# Editing a minibinder against a PemK-like, MazF-like toxin

The target was a PemK-like, MazF-like toxin of a type II toxin-antitoxin system from Roseobacteraceae.

Target sequence: MLDTTTTILAMTPAWQDHLAPGDIVSFRFPVRKAKPGDRPKPRPCLVLEVEEMAGKRFALIAYGTSSPRRANWGEEVHALHEDDFPTFGLDCPTRFIGKRRMMVSLDNSGFAICRDTGSPVLGQLSGGPAERLLAVRARIQAKRDIAAERLAERRRRRTANLVVERRQSKRVVKGEGAA

Starting minibinder: MITKESVVAFYKSYPDDLSDIDQFRLMMKALGEFVEEHEVSEEEASQLVEAIEDLYQEALAADDDWFEDDE

Backbone model:
Amino acid sequence: MLDTTTTILAMTPAWQDHLAPGDIVSFRFPVRKAKPGDRPKPRPCLVLEVEEMAGKRFALIAYGTSSPRRANWGEEVHALHEDDFPTFGLDCPTRFIGKRRMMVSLDNSGFAICRDTGSPVLGQLSGGPAERLLAVRARIQAKRDIAAERLAERRRRRTANLVVERRQSKRVVKGEGAA
Amino acid sequence: MITKESVVAFYKSYPDDLSDIDQFRLMMKALGEFVEEHEVSEEEASQLVEAIEDLYQEALAADDDWFEDDE
């Protein structure tokens, strides 16, 4: 039991406890062009959400790029002002592309840990970009509310379908009455 | 009887009109509820999380819009 306790303490770094929306992290975000055997390079990624699911903590992170190409404007956060870069932990103009986002466990080996700090956290948004993040997060939350509603409906339908399958061999338009 | 195969089937059964992220969240919430309602070991729960993450990463890698990295 001592080994389990020691392992737990060694695997719960402080940055995981404090990670929050608006943090910028170094992460090896998967890309389709990555060669087999080559790991994706670390890049700045924007934390959009942190949540616990199935007893593990996850971050929703958005792909960050220095490319000036146009992207979907509806869910992007831009860090373009040089004065912001030290606070954000950036060295160049960066676009965080909300449509290129993924959920990742905080224990994922893709987090590029800085040896000096023991943390992948590069900085945190402030000012206009932080205000923009609030709008992006509000859109994500609205979509989550819809998904939660669909989950509840799917569970009710799955329960009803099990009962219906026992009692009849053919589906009909009206199949829920007594459920 | 949670297996990698049953997770694959469960993942593919979710509505096509949800994003891959929303499907991942729904699968994780369903897994969390299952773990709470049943005596699932931490090891089994971790294996299922990993399997779902693997499927999620495969789906992301197959997305044509995901492809554009110019660096």
């Amino acid at each position: 039991m001592l080994d389990t306790t020691t392992t737990i303490l060694a695997m719960t770094p402080a940055w995981q406890d404090h990670l929050a929306p608006g943090d910028i992290v170094s992460f090896r975000f998967p890309v389709r062009k990555a060669k087999p055997g080559d790991r994706p390079k670390p890049r700045p990624c924007l934390v959009l959400e942190v949540e616990e699911m199935a007893g593990k903590r996850f971050a929703l992170i958005a792909y960050g790029t220095s490319s000036p190409r146009r992207a979907n404007w509806g869910e992007e956060v831009h860090a373009l002002h040089e004065d912001d870069f030290p606070t954000f932990g950036l060295d160049c103009p960066t676009r965080f592309i909300g449509k290129r986002r993924m959920m990742v466990s905080l224990d994922n080996s893709g987090f590029a840990i800085c040896r000096d700090t023991g943390s992948p956290v590069l900085g945190q948004l402030s000012g206009g970009p932080a205000e923009r993040l609030l709008a992006v997060r509000a859109r994500i939350q609205a979509k989550r509310d819809i998904a939660a509603e669909r989950l509840a409906e799917r569970r009710r339908r799955r329960t009803a379908n099990l009962v219906v399958e026992r009692r009849q061999s053919k589906r009909v338009v009206k199949g829920e009455g007594a459920a | 009887m949670i297996t990698k195969e049953s997770v694959v089937a469960f993942y593919k059964s979710y509505p096509d009109d949800l994003s891959d992220i929303d499907q991942f969240r729904l699968m994780m919430k369903a897994l969390g509820e299952f773990v709470e309602e049943h005596e699932v070991s931490e090891e089994e729960a971790s294996q299922l999380v990993e399997a779902i993450e693997d499927l999620y990463q495969e789906a992301l890698a197959a997305d044509d819009d995901w492809f554009e990295d110019d660096e």

Every structure and effect on binding described here came from computation rather than experiment.

## Round 1: E68H and E71K

The E68H and E71K substitutions were together predicted to be neutral with respect to affinity. In the binder's acidic tail, Glu68 had formed a salt bridge with the target's Arg100, and Glu71 with its Lys41 and Arg43. His68 found no steady partner, and Lys71 only grazed the target's Arg69. The contacts did not explain why these losses cost so little. The starting design remained the parent sequence.

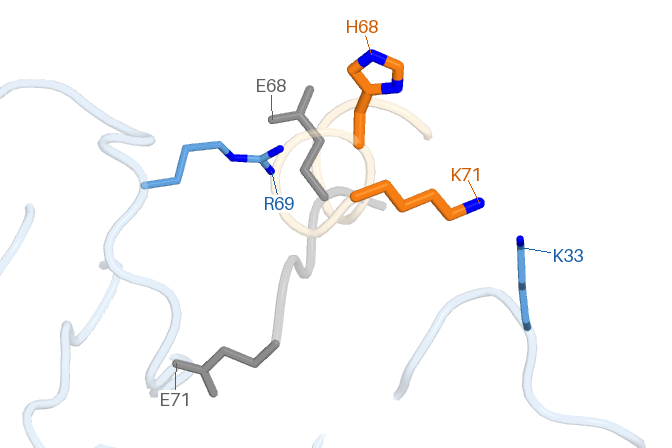
E71K and E68H near target Lys33 and Arg69, with the old binder overlaid on the new pose; old side chains are gray, new ones orange and target residues blue. Each close-up shows one of several predicted models, with close polar atoms joined by dashes; only those that persist from model to model count as bonds in the text.

## Round 2: E68D

The predicted outcome of E68D was no real change in binding. The shorter acid gave up the target's Arg100, instead packing against its Val31 and hydrogen bonding to its Tyr63. One set of contacts apparently compensated for the other, and the edit was not kept.

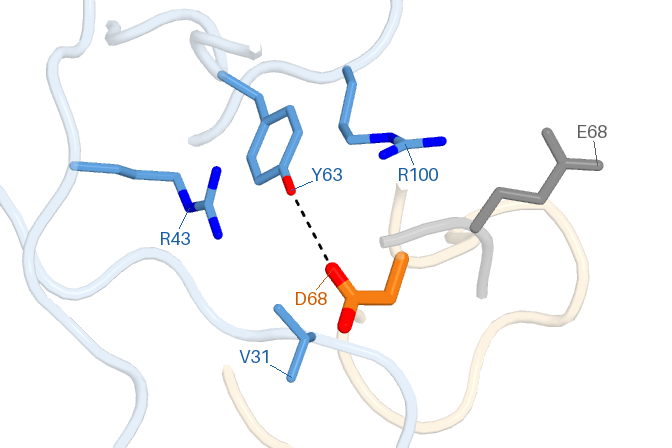
E68D with target Val31, Arg43, Tyr63 and Arg100.

## Round 3: F10K and E42D

Owing to F10K and E42D, the modelled complex strengthened. Neither position, in helices 1 and 3 respectively, held a steady target contact before or after. Elsewhere, the binder's Trp66 gained packing against target Val31 and Arg32, while its Phe67 exchanged packing on Arg32 for a backbone hydrogen bond. The benefit was presumably indirect and could not be assigned to either edit. Both entered the parent sequence.

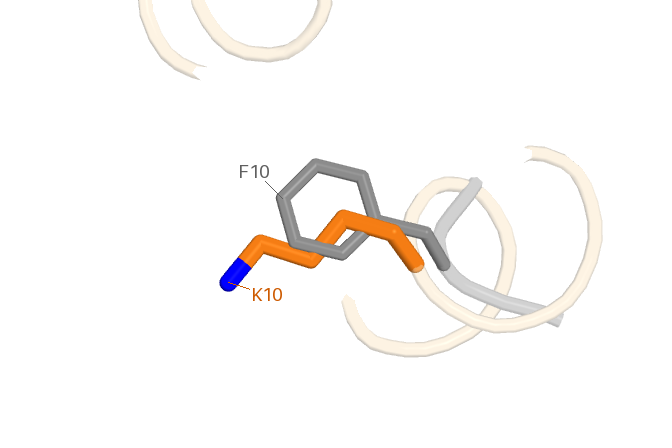
F10K, with the old binder overlaid on the new pose and no target residue near enough to draw.

## Round 4: M28I

The M28I substitution enhanced predicted affinity. Like the methionine before it, Ile28 in helix 2 packed against Met53 and Phe58 on the target's strands. Its branched, less flexible side chain may have fitted this hydrophobic patch better. The binder's Tyr56 also regained packing on target Met102, although its Phe24 lost contact with Met53. M28I was carried forward.

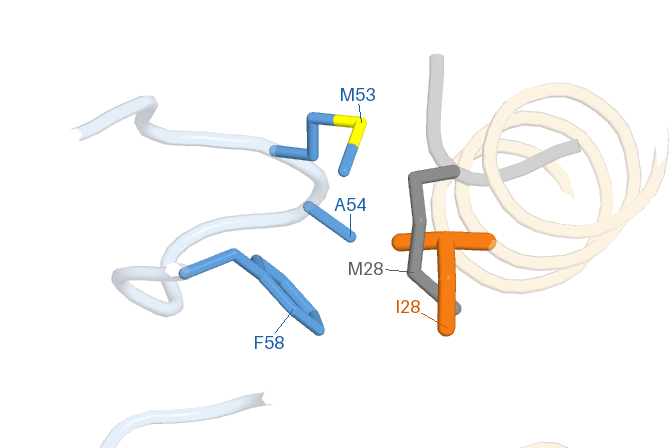
M28I with target Met53, Ala54 and Phe58.

## Round 5: D63F

The outcome of D63F was a large predicted loss of binding. In the loop after helix 3, both aspartate and phenylalanine merely brushed the target's Arg32. However, the binder's Trp66 lost its hold on target Pro30 and Val31, and its Tyr56 lost a hydrogen bond to the backbone of target Met103. The bulky ring may have disturbed the loop, and it was discarded.

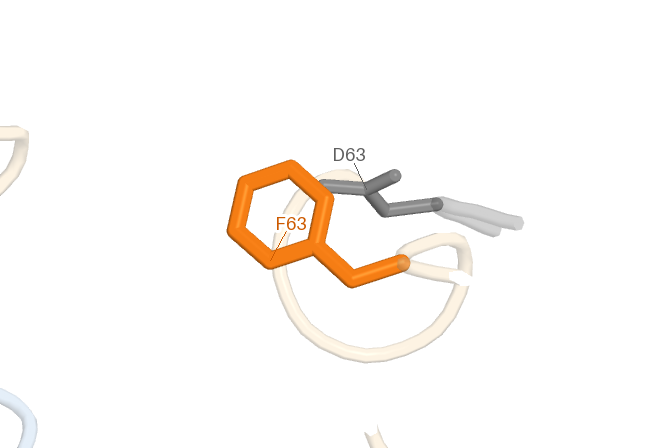
D63F, with no target residue close enough to show.

## Round 6: E68R and E71M

Owing to E68R and E71M, the modelled complex weakened. In this parent sequence, Glu68 paired with the target's Arg32, while Glu71 bridged to its Lys41 and Arg43 and hydrogen bonded to its Thr65 and Ser66. Neither replacement made a steady contact, and neighboring tail residues slipped off target Val31. The acids seemed to matter more here than in round 1, perhaps because the tail now sat differently. Both edits were dropped.

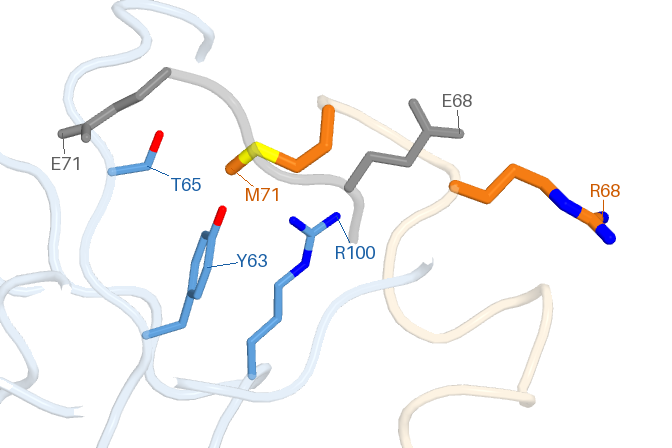
E71M and E68R near target Tyr63, Thr65 and Arg100, with the old binder overlaid on the new pose.

## Round 7: I28S and E53I

The I28S and E53I substitutions sharply reduced predicted affinity, and no reliable binding pose emerged. Serine removed most of the hydrophobic bulk that had rested on the target's Met53 and Phe58. In helix 3, isoleucine could not supply the hydrogen bonds that Glu53 had made to target Ser105 and Asn108. Either mismatch could have been responsible, and neither edit was retained.

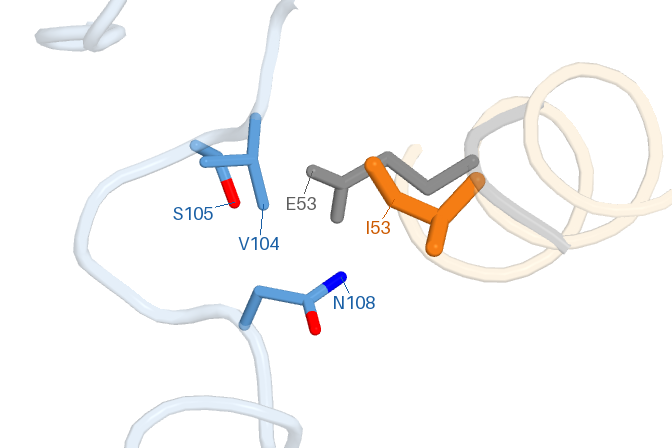
E53I, overlaid on the earlier design's pose, with target Val104, Ser105 and Asn108.

## Round 8: G32M and F67V

The predicted outcome of G32M and F67V was a severe loss of binding, with no dependable placement of the binder. Gly32 in helix 2 had just reached the target's Ala54, while the ring of Phe67 had packed among its Phe29, Val31, Tyr63 and Arg100. Valine was probably too small to span that site, though methionine might also have crowded the interface. The parent sequence was unchanged.

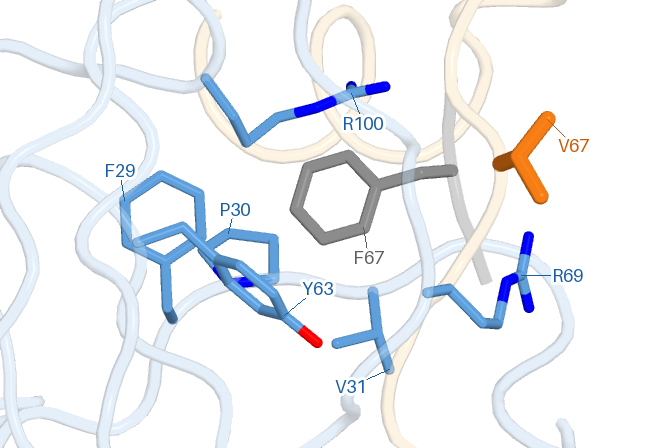
F67V with target Phe29, Pro30, Val31, Tyr63, Arg69 and Arg100.

## Round 9: F24M

Owing to F24M, the complex was predicted to weaken. Phe24 in helix 2 had packed against the target's Phe58 and Met103, whereas methionine reached only Met103. This suggested that hydrophobicity alone was insufficient and that the broad ring was needed to cover both residues. Phe24 stayed.

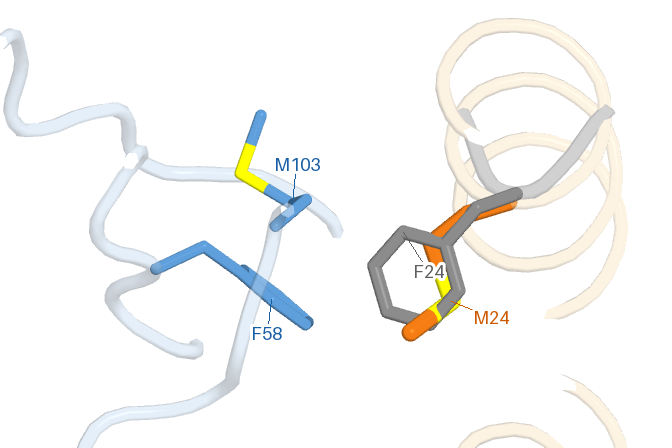
F24M with target Phe58 and Met103.

## Round 10: P15E and L60M

The P15E and L60M substitutions greatly reduced predicted affinity. Pro15, in the loop before helix 2, had lightly touched the target's Arg154, and Glu15 made no steady contact. Met60 in helix 3 packed on target Met102 as leucine had, but the binder's Tyr56 lost its contacts with both Met102 and Met103. Either a loosened loop or altered helix packing might have displaced it. The pair was set aside.

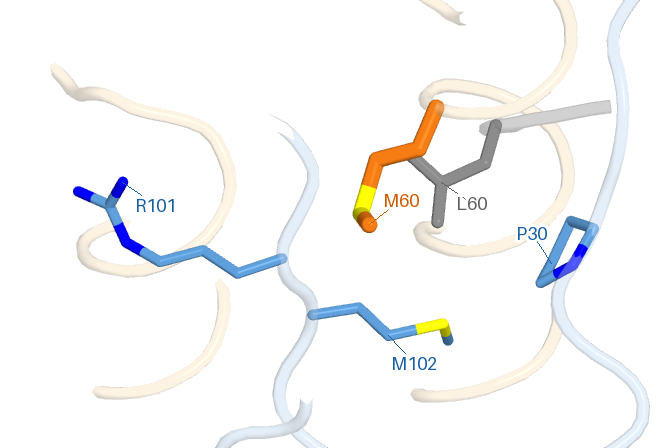
L60M with target Pro30, Arg101 and Met102.

## Round 11: E68Q and E71W

The outcome of E68Q and E71W was a predicted loss of binding. Gln68 did not maintain the contact with the target's Arg32, and Trp71 lay against its Arg69 instead of engaging Lys41, Arg43, Thr65 and Ser66. The binder's Trp66 and Phe67 also lost contacts with the target loop from Phe29 to Val31. As in round 6, removing both charges appeared to unsettle the tail, and the edits were not adopted.

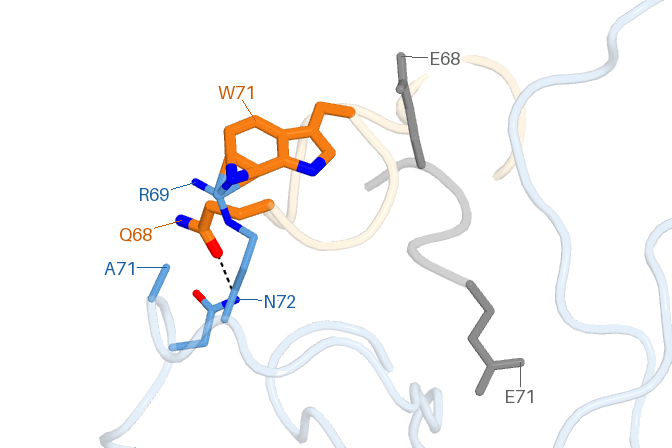
E71W and E68Q near target Arg69, Ala71 and Asn72, with the old binder overlaid on the new pose.

## Round 12: G32Y and E71D

Owing to G32Y and E71D, the modelled complex weakened. Tyr32 added packing on the target's Ala54 and Lys56, but the binder's Val49 lost its own contact with Lys56. The shorter Asp71 kept the salt bridge to target Arg43 while losing the one to Lys41. Crowding, reduced reach or both could have explained the result, and neither edit was kept.

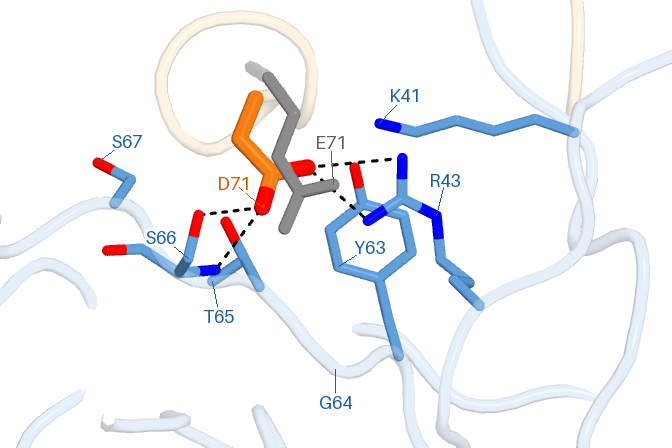
E71D with target Lys41, Arg43 and Tyr63 through Ser67.

## Round 13: D70E

The D70E substitution was essentially neutral with respect to predicted affinity. The longer tail residue kept the salt bridge to the target's Arg100 and added one to Arg95, but gave up side-chain hydrogen bonds to Tyr63 and Thr65. These changes seemed to balance, and Asp70 remained in the parent sequence.

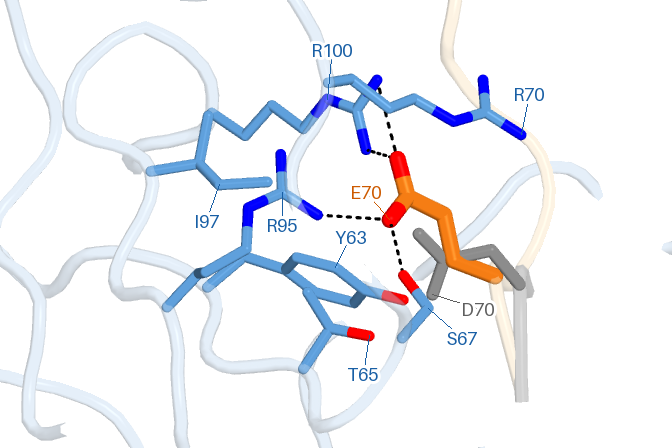
D70E with target Tyr63, Thr65, Ser67, Arg70, Arg95, Ile97 and Arg100.

## Round 14: D69M

The predicted outcome of D69M was a loss of binding. Asp69 had formed a salt bridge with the target's Arg43, hydrogen bonded to its Tyr63 and packed on its Val31. Methionine lay against target Lys99 and Arg100 instead, and the binder's Trp66 and Phe67 lost some of their usual contacts. The carboxylate probably helped hold the tail in position. The edit was rejected.

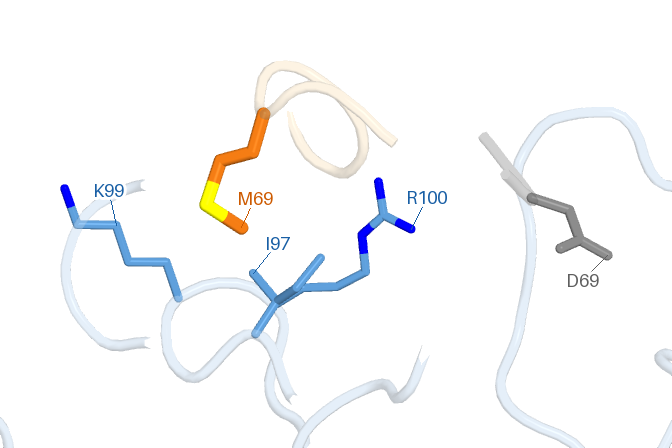
D69M near target Ile97, Lys99 and Arg100, with the old binder overlaid on the new pose.

## Round 15: D69H

Owing to D69H, the complex was predicted to weaken. Histidine reproduced none of the aspartate's contacts and rested on the target's Ala71, while the binder's Trp66 and Phe67 again lost packing on target Val31 and Phe29. Together with D69M, this suggested that the position needed a negative charge or a short side chain, rather than polarity alone. Asp69 was retained.

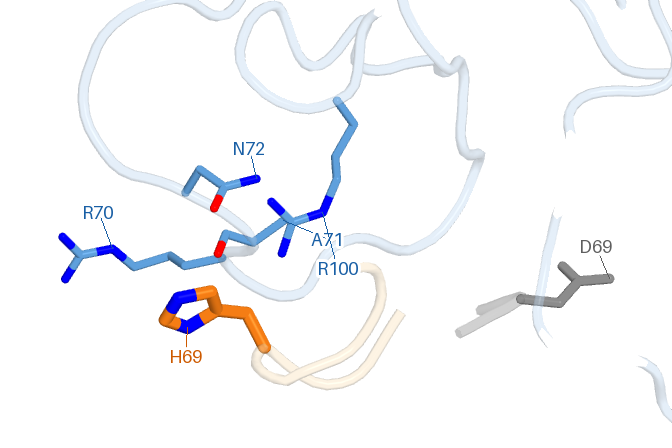
D69H near target Arg70, Ala71, Asn72 and Arg100, with the old binder overlaid on the new pose.

## Round 16: D22E and E53D

The D22E and E53D substitutions enhanced predicted affinity. In helix 2, Asp22 had only skimmed the target's Ala147, whereas Glu22 packed against its Arg144 and formed a salt bridge with it. Asp53 preserved the hydrogen bonds to target Ser105 and Asn108, and the binder's Ser46 and Gln57 gained hydrogen bonds to target Lys56 and Asn108, respectively. The shorter acid may have let helix 3 settle closer, but the edits' contributions could not be separated. Both joined the parent sequence.

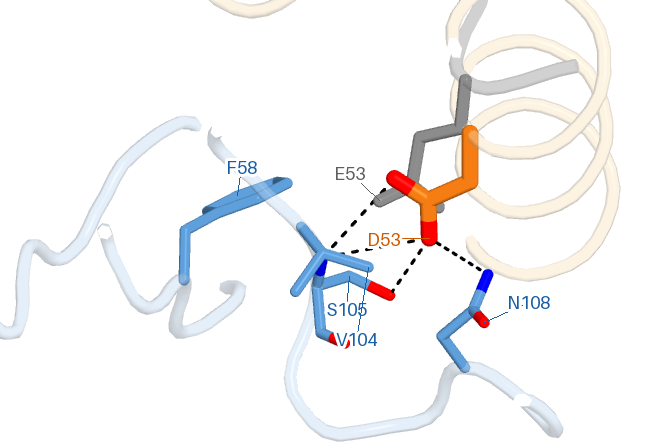
E53D with target Phe58, Val104, Ser105 and Asn108.

## Round 17: V49I and D70L

The outcome of V49I and D70L was a predicted loss of binding. Ile49 in helix 3 packed on the target's Lys56 and Phe58 as valine had, though the binder's Asp53 lost a hydrogen bond to target Ser105. Leu70 still packed on target Tyr63 and Thr65 but could not form the salt bridge to Arg100. The missing charge was a plausible cause, as was the extra bulk at position 49. Neither edit was carried forward.

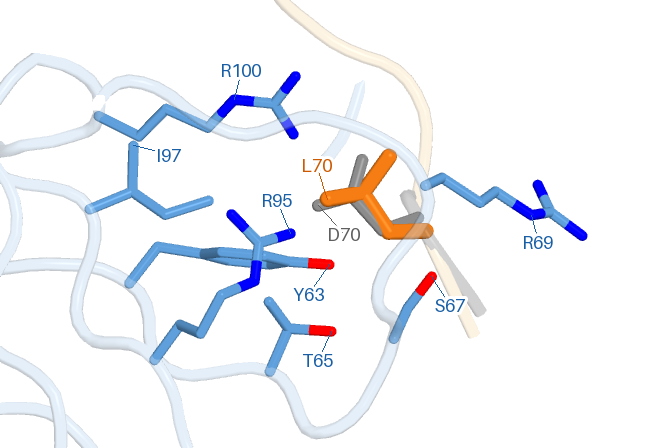
D70L with target Tyr63, Thr65, Ser67, Arg69, Arg95, Ile97 and Arg100.

## Round 18: Q57R and E68A

Owing to Q57R and E68A, the modelled complex weakened greatly, and the binder shifted on the target. Arg57 in helix 3 kept glutamine's packing on target Met102 but lost Pro30 and the hydrogen bond to Asn108. Ala68 lost the salt bridge to target Arg32, and the binder's Asp53 lost its hydrogen bonds to Ser105. Since position 68 had tolerated change in the starting design, Arg57 was a likely contributor, though it was not tested alone. Both edits were discarded.

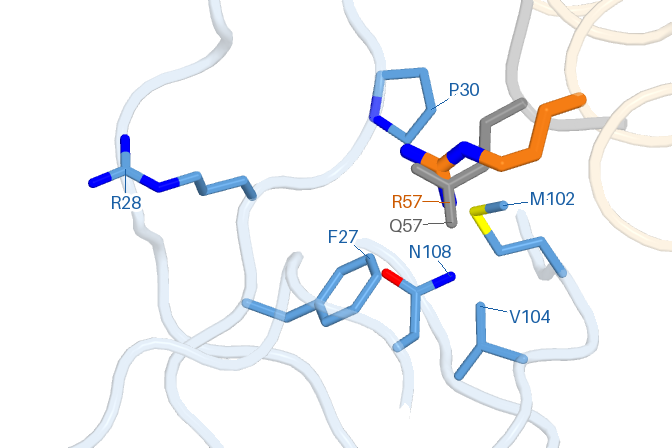
Q57R with target Phe27, Arg28, Pro30, Met102, Val104 and Asn108.

## The resulting design

The best design came from round 16 and carried F10K, D22E, M28I, E42D and E53D. Its interface was modelled with confidence, and it was predicted to bind far better than the starting design.

Final sequence: MITKESVVAKYKSYPDDLSDIEQFRLMIKALGEFVEEHEVSDEEASQLVEAIDDLYQEALAADDDWFEDDE

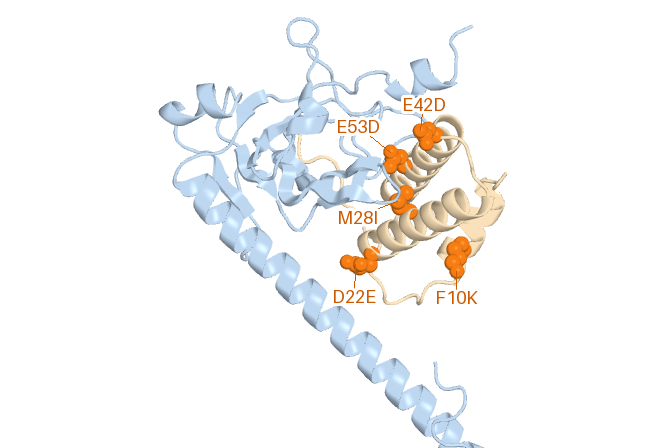
The whole final complex, with the target pale blue, the binder pale orange and side chains that differ from the start as orange spheres.

## What the predictions favored

The predictions favored hydrophobic helix faces over the target's Met53, Phe58, Met102 and Met103. On the binder, this meant an aromatic ring at position 24 and isoleucine at 28, supported by Ile21, Val49, Tyr56 and Leu60. Around this core, they favored binder Asp53 and Gln57 for hydrogen bonding at target Ser105 and Asn108, and binder Glu22 opposite target Arg144.

In the tail, the preferred pattern was aromatic residues followed by acids. The binder's Trp66 and Phe67 covered the target's Phe29 and Val31, while its residues 68 to 71 paired with target Arg32, Lys41, Arg43 and Arg100. Asp69 had the clearest support, and position 70 accepted either acid.

The predictions argued against methionine at binder position 24, phenylalanine at 63 and loss of the acid at 69. Less certainly, because these edits came in pairs, they disfavored small residues at 28 or 67, bulk at 32, a hydrophobic residue at 53, arginine at 57, P15E combined with L60M, and removal of the other tail charges once the tail was seated as in the later designs.